# Substitutions in a minibinder against a ribonuclease P protein

The starting design is an 87-residue helical minibinder against the protein component of ribonuclease P from Candidatus Kryptonia.

Starting design: QVVKNQNEAMKIYMKITQLPGFDPKKHPEFNKVAEKLYEGEDIVKNLEELIKLVEEYAKEAKGEDAEKVKEKAKKIIEKLKKLLKKQ

Target: MSDKRFGLSKKEIIKKSAEITQIIKNSNSVAGNLIKIYFRFGPARDVVSRVAFAVSRKVKKAVLRNRAKRLLREVYRLNKHRLIDLLSLRNMAIDMVLIFIGEAEMLKRLKYADFESDFLPLIEKILKYNE

Structure prediction before any mutation:
Amino acid sequence: MSDKRFGLSKKEIIKKSAEITQIIKNSNSVAGNLIKIYFRFGPARDVVSRVAFAVSRKVKKAVLRNRAKRLLREVYRLNKHRLIDLLSLRNMAIDMVLIFIGEAEMLKRLKYADFESDFLPLIEKILKYNE
Amino acid sequence: QVVKNQNEAMKIYMKITQLPGFDPKKHPEFNKVAEKLYEGEDIVKNLEELIKLVEEYAKEAKGEDAEKVKEKAKKIIEKLKKLLKKQ
């Protein structure tokens, strides 16, 4: 089954709710139609990119919230290496919170490709933030 | 407000880590000061220390990149001093 380079290890996940709240409250952000990313650059460390996944309070149904979280996790997991590689070259690290901000009813029909199309430009914006 | 200033410090720090010839293994003191700034620890003191570190790095620059390093370091120091004044 799994390709370890696309894994999402325990160390890559931001677990403390206080830490997540600080990132959301006082960080820079970028947003597409489906995904908002709060992000905070930091000095170099072993784990270059750390992430948390959240869903807008507008999405009430657990099935839809779980689907949104899974799609966020997958799009990050499969596309994180460009971010990690470039930040590693810059001797920097990043903490991020990915939030689904689209309409709840869209989740029934949204596919991975929709999330990827929204996500990739946001990563480019983040990488250009300090340019 | 404090977190916004910490984010600005990291934006400037990323310019430092991209100075020509910069090798974090040779200069671990930069990352140590940056960690304190990231955490919001003694911000004034650590901004002043970061300015000193950039000054010494530029002073010691040699080879064909030396002039470029000194030019970029001057701009970085100006940004750090502006941020320091906001504290």

All structures and outcomes here are a model's predictions, plausible but untested by experiment.

The binder's first helix runs past target N26, F41, G42, R90, N91, M92 and N130, while its second covers target R40, P43, A44 and D95. Each step alters the parent, meaning the best design so far. Residues belong to the binder unless marked as the target's.

## Step 1: V3G+F22Y

Q: V3 in helix 1 rests on target N26, and loop residue F22 grazes target N91. After V3G+F22Y, is the binder predicted to attach better?

A: Yes, better, and this becomes the parent. G3 nearly loses target N26, but Y22 settles against target N91. A hydroxyl may suit that polar neighbor, though either substitution could be responsible.

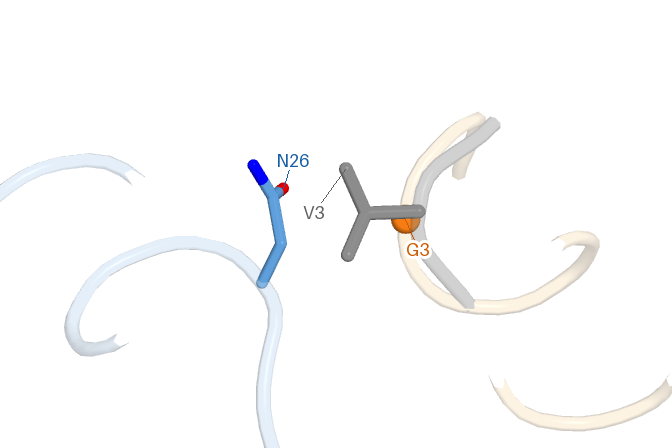
V3G near target N26, with the old side chain gray, the new orange and target residues blue. Each close-up shows one of several predicted models, with close polar atoms joined by dashes; the text goes by what most predictions agree on, which may be fewer bonds.

## Step 2: M10F+E35R

Q: M10 in helix 1 lies on target F41 and G42, and E35 in helix 2 on target P43. Claim: M10F+E35R improves predicted binding. Agree or disagree?

A: Disagree; it is far worse. F10 adds target M92, and R35 hydrogen-bonds to the backbone of target P43 but approaches target R45. The binder shifts, losing hydrogen bonds to target N26 and N130. Charge repulsion or the rigid ring may displace it.

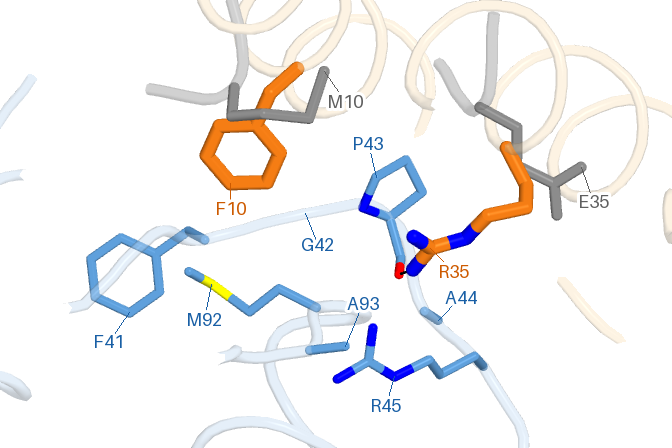
M10F+E35R amid target F41, G42, P43, R45 and M92.

## Step 3: K15A+E35L

Q: K15 in helix 1 skims target N130, and E35 meets target P43. Is K15A+E35L a stronger or weaker predicted binder than the parent?

A: Much weaker. The model cannot place it reliably, so no contacts explain the loss. Both substitutions involving position 35 so far remove an acid near target R45, which may matter.

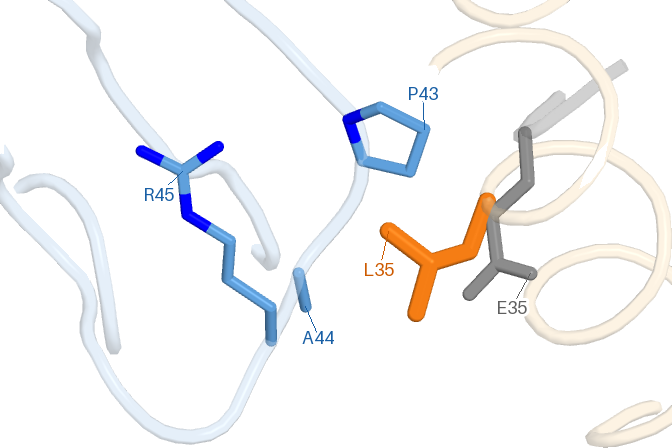
E35L beside target P43, A44 and R45.

## Step 4: K15A+Y22F

Q: K15 lightly contacts target N130, and Y22 leans on target N91. Does K15A+Y22F help or hurt predicted binding?

A: It hurts. A15 makes no lasting contact, and F22 only grazes target N91. This fits a useful tyrosine hydroxyl, although losing the lysine could also account for it.

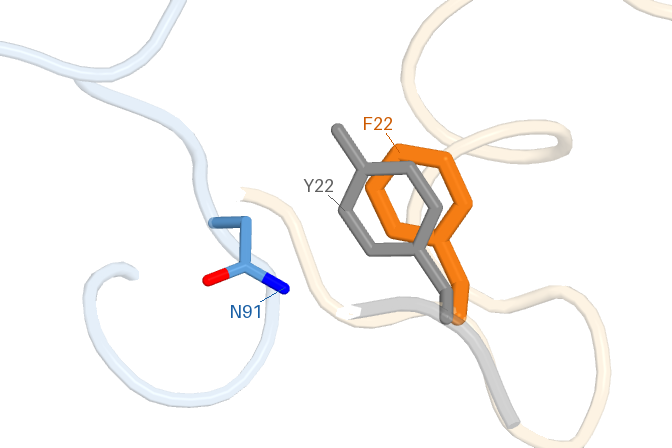
Y22F beside target N91.

## Step 5: K11Q+N31M

Q: K11 in helix 1 contacts target Y129 and N130, bonding to the latter through its backbone. N31 in helix 2 hydrogen-bonds to the backbone of target A44. Does K11Q+N31M give the target a stronger predicted partner?

A: No, a far weaker one, with no dependable placement. Methionine's side chain cannot reproduce asparagine's hydrogen bond, and glutamine offers less hydrocarbon than lysine; either might contribute.

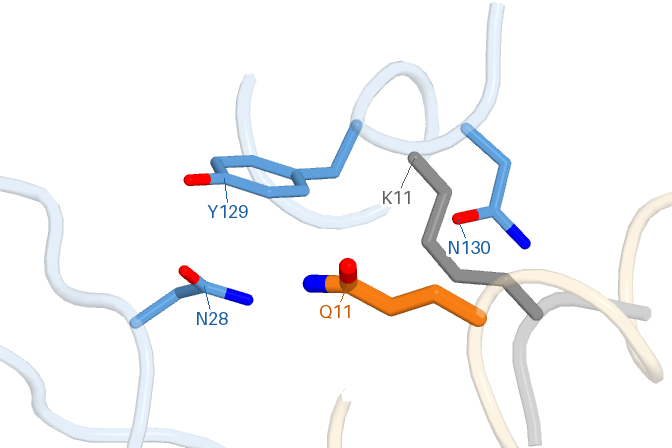
K11Q near target N28, Y129 and N130.

## Step 6: N7D+E35R

Q: N7 in helix 1 hydrogen-bonds to the backbone of target N26, and E35 rests on target P43. After N7D+E35R, is attachment expected to improve?

A: No, it is much poorer. D7 bonds to target N28 and Y129 instead, while R35 only brushes target P43, A44 and R45. Aspartate lacks asparagine's hydrogen-bond donor, but R35, shared with step 2, is equally suspect.

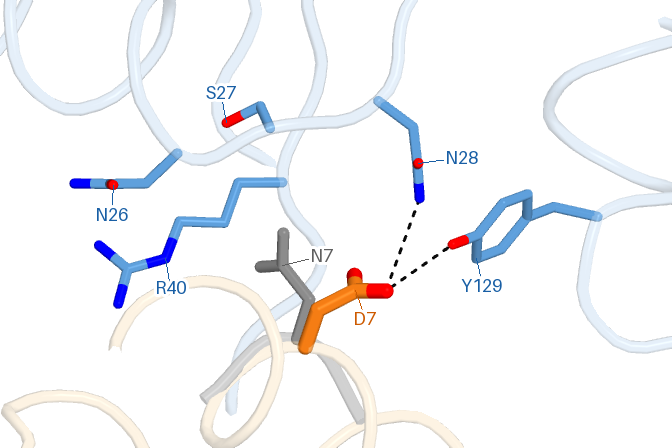
N7D among target N26, N28, R40 and Y129.

## Step 7: K15L+Y38F

Q: K15 skims target N130. Y38 in helix 2 covers target R40, G42 and P43 and hydrogen-bonds to target R40 and D95. Claim: K15L+Y38F is the better predicted binder. Agree or disagree?

A: Disagree; it is far worse, and its position on the target is uncertain. Both substitutions remove polar groups, but no contacts show which loss matters.

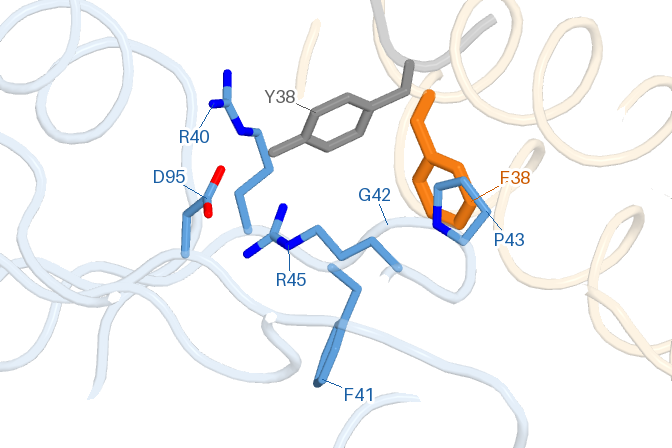
Y38F near target R40, G42, P43 and D95.

## Step 8: Y38W+I43F

Q: Y38 bonds to target R40 and D95, while I43 in helix 3 has no regular target contact. Is Y38W+I43F stronger or weaker in the prediction?

A: Stronger, and it becomes the parent. W38 covers target R40, G42 and P43, with a backbone hydrogen bond to that arginine. The bond to target D95 disappears, so it seems dispensable. The broader ring may compensate, or F43, still outside the interface, may support the fold.

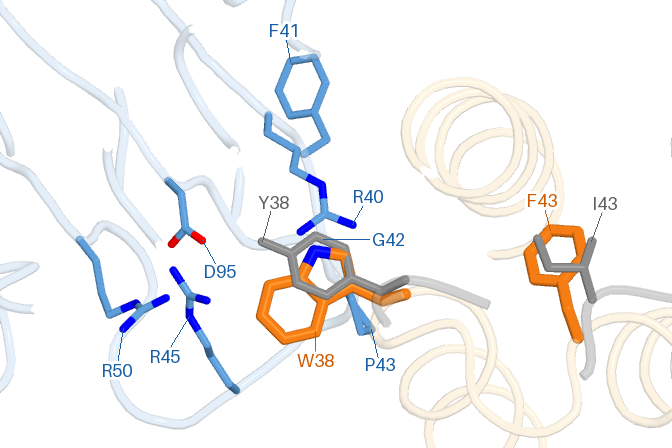
Y38W+I43F, with target R40, G42, P43 and D95.

## Step 9: Q1K+E35L

Q: Q1, at the binder's tip, brushes target N26, and E35 lies on target P43. Does Q1K+E35L help or hurt modelled binding?

A: It hurts. K1 grazes target Q22 and L35 keeps target P43, but N7 and W38 lose hydrogen bonds to target R40. The added net positive charge may suit this arginine-bearing surface poorly.

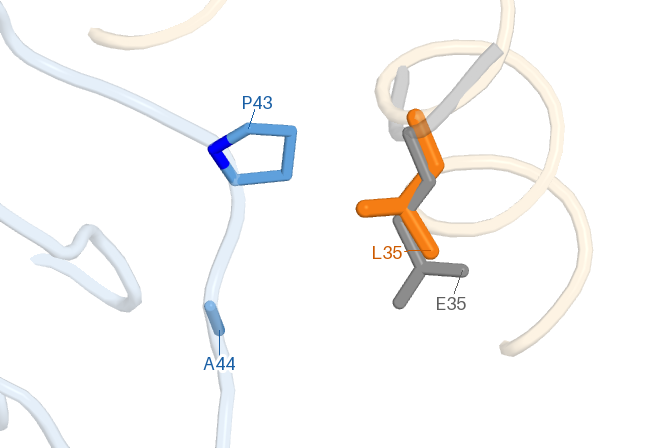
E35L next to target P43 and A44.

## Step 10: K11L+Y57F

Q: K11 sits against target N130, and Y57 in helix 3 makes no consistent target contact. Is K11L+Y57F expected to give the target a stronger partner?

A: Yes, and it is the new parent. L11 nestles against target F41, Y129 and N130, keeping the backbone bond, while K15 gains a hydrogen bond to target N130's backbone. Leucine probably suits the aromatic patch, though F57 could help indirectly from outside the interface.

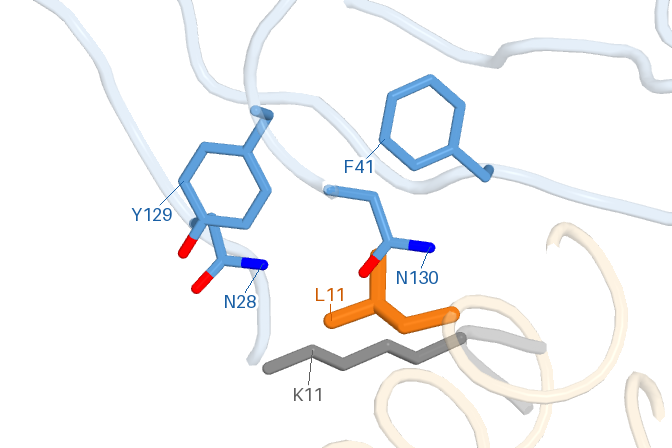
K11L among target F41, Y129 and N130.

## Step 11: L11Q+M14I

Q: L11 touches target F41, Y129 and N130, and M14, one turn along, touches target F41 and M92. After L11Q+M14I, is the binder predicted to attach better?

A: No, far less well, and no trustworthy arrangement emerges. Glutamine brings a polar amide to a greasy patch, and branched isoleucine may lack methionine's reach.

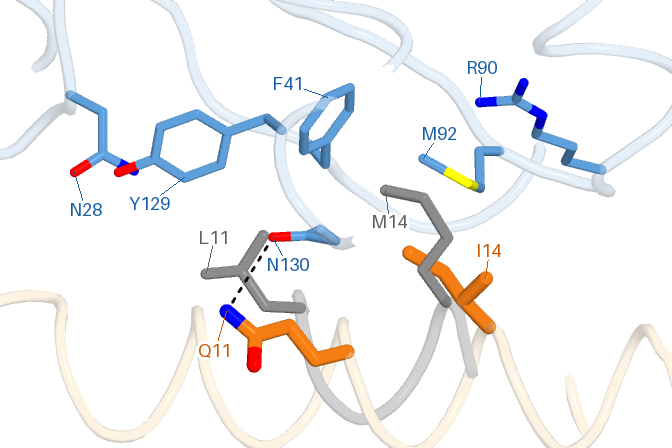
L11Q+M14I near target F41, M92, Y129 and N130.

## Step 12: M10R+L11K

Q: M10 and L11 both contact target F41. Claim: M10R+L11K raises predicted affinity. Agree or disagree?

A: Disagree; it falls sharply, and the model finds no convincing fit. Earlier parents accommodate K11, so R10 is the likelier main cause, putting positive charge on a nonpolar site beside target R40.

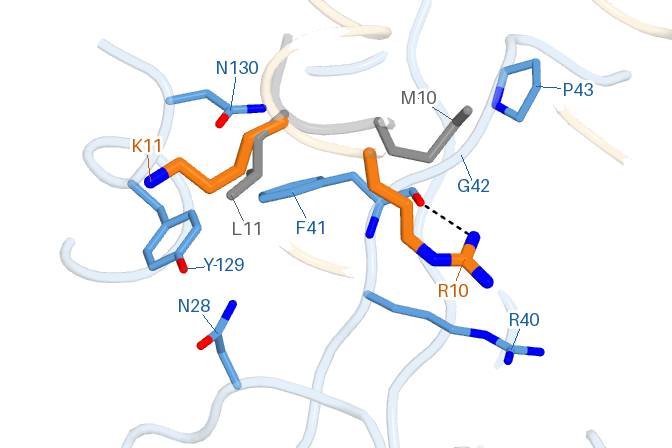
M10R+L11K around target R40, F41, G42 and Y129.

## Step 13: M10D+E35F

Q: M10 covers target F41 and G42, and E35 meets target P43. Is M10D+E35F a stronger or weaker modelled binder?

A: Much weaker. The binder moves: D10 forms a salt bridge with target R40, F35 lands on target F41, M92 and N130, and N7 loses its hydrogen bonds. The new contacts apparently cannot replace the original fit.

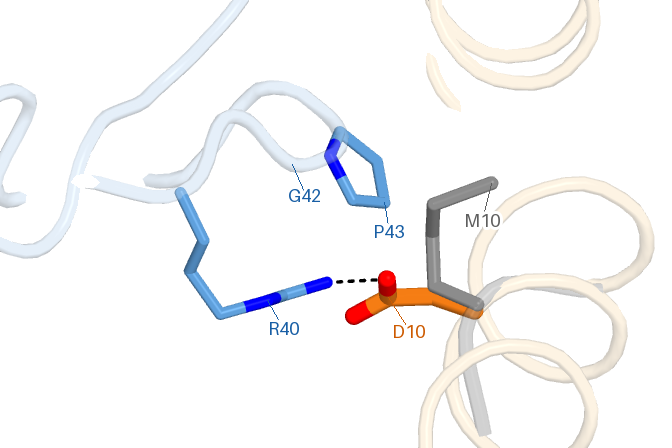
M10D near target R40, G42 and P43, with the old binder superposed on the new pose.

## Step 14: N7P+Q18R

Q: N7 hydrogen-bonds to target N26 and R40, and Q18 in helix 1 rests on target R90. Does N7P+Q18R help or hurt predicted binding?

A: It hurts greatly. P7 loses both bonds. R18 bonds to the backbone of target L127, Y129 and N130 but sits near target R90, and T17 loses hold of target R90 and N91. Proline's strain on the helix and arginine repulsion are both plausible causes.

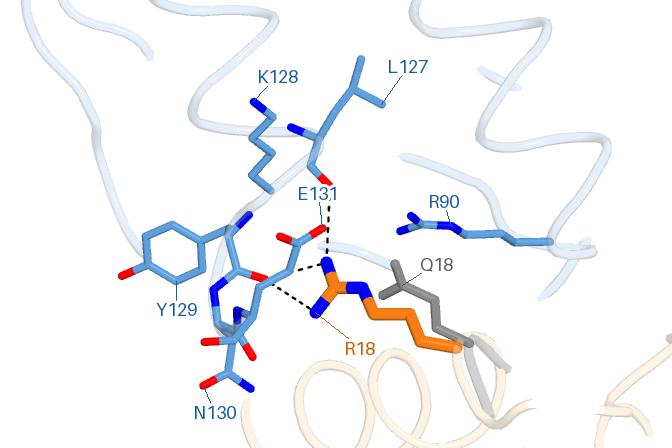
Q18R near target R90, L127, Y129 and N130, with the old binder superposed on the new pose.

## Step 15: G3L+K15N

Q: G3 hardly reaches target N26, and K15 hydrogen-bonds to target N130's backbone. Does G3L+K15N give the target a stronger predicted partner?

A: No, an equivalent one, so the parent stays. L3 contacts target Q22, N26 and R40, and N15 also bonds to target N130. Both positions may be tolerant, unless the effects cancel.

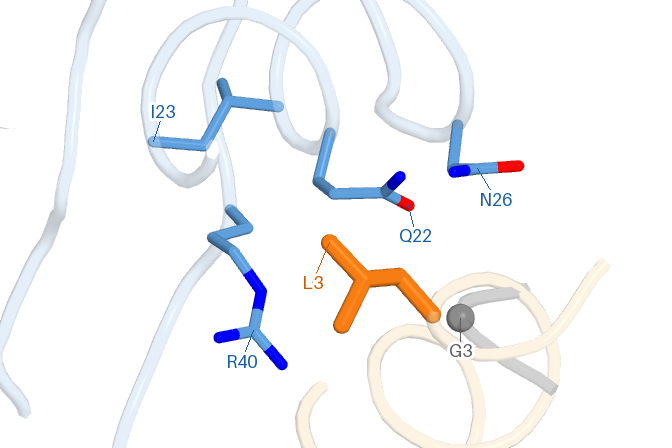
G3L beside target Q22, N26 and R40.

## Step 16: L11F+Y13H

Q: L11 meets target F41, Y129 and N130, and Y13 in helix 1 lies on target P43 and M92. After L11F+Y13H, is attachment expected to improve?

A: No, it is far worse. F11 adds target M92, but H13 only skims target P43. The binder shifts, and M14 leaves target F41. Phenylalanine may be too bulky, or histidine too small and polar.

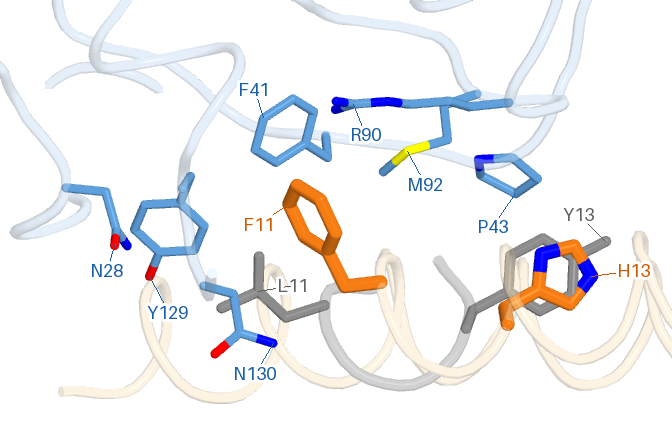
L11F+Y13H among target F41, P43, M92 and Y129.

## Step 17: Q6K+L11R

Q: Q6 in helix 1 brushes target Q22 and R40, while L11 contacts target F41, Y129 and N130. Claim: Q6K+L11R is the better predicted binder. Agree or disagree?

A: Disagree; it is much worse. K6 makes no lasting contact, R11 misses target F41, and N7 loses its bond to target R40. Lost nonpolar contact and added positive charge may both contribute.

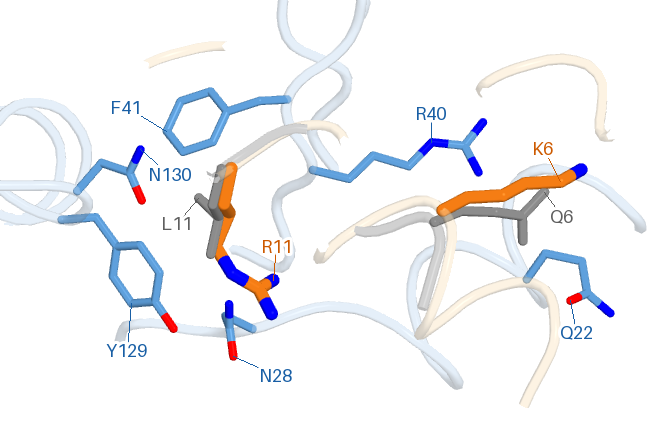
Q6K+L11R near target Q22, R40, F41 and Y129.

## What this target wants

The best design comes from step 10. It carries V3G+K11L+F22Y+Y38W+I43F+Y57F and is predicted to bind far better than the start, with a confidently modelled interface.

Final design: QVGKNQNEAMLIYMKITQLPGYDPKKHPEFNKVAEKLWEGEDFVKNLEELIKLVEEFAKEAKGEDAEKVKEKAKKIIEKLKKLLKKQ

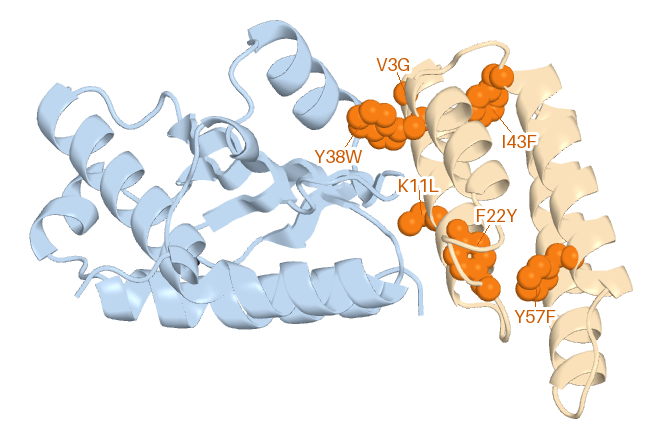
The final complex, target pale blue and binder pale orange, with side chains that differ from the start as orange spheres.

Because substitutions come in pairs, individual preferences remain inferences. The predictions favor medium-sized nonpolar side chains, M10, L11 and M14, around target F41, and broad aromatics, Y13 and W38, against target P43, with E35 alongside. They favor polar anchors around that center: N7 for target N26 and R40, K15 or perhaps asparagine for target N130, T17 and Q18 for target R90, Y22 for target N91, and N31 for target A44.

They disfavor charge at positions 10 and 11, phenylalanine at either, replacing N7 or E35, and new positive charge near target R40, R45 or R90. Extra contacts bring no predicted gain when they shift the binder off its existing anchors.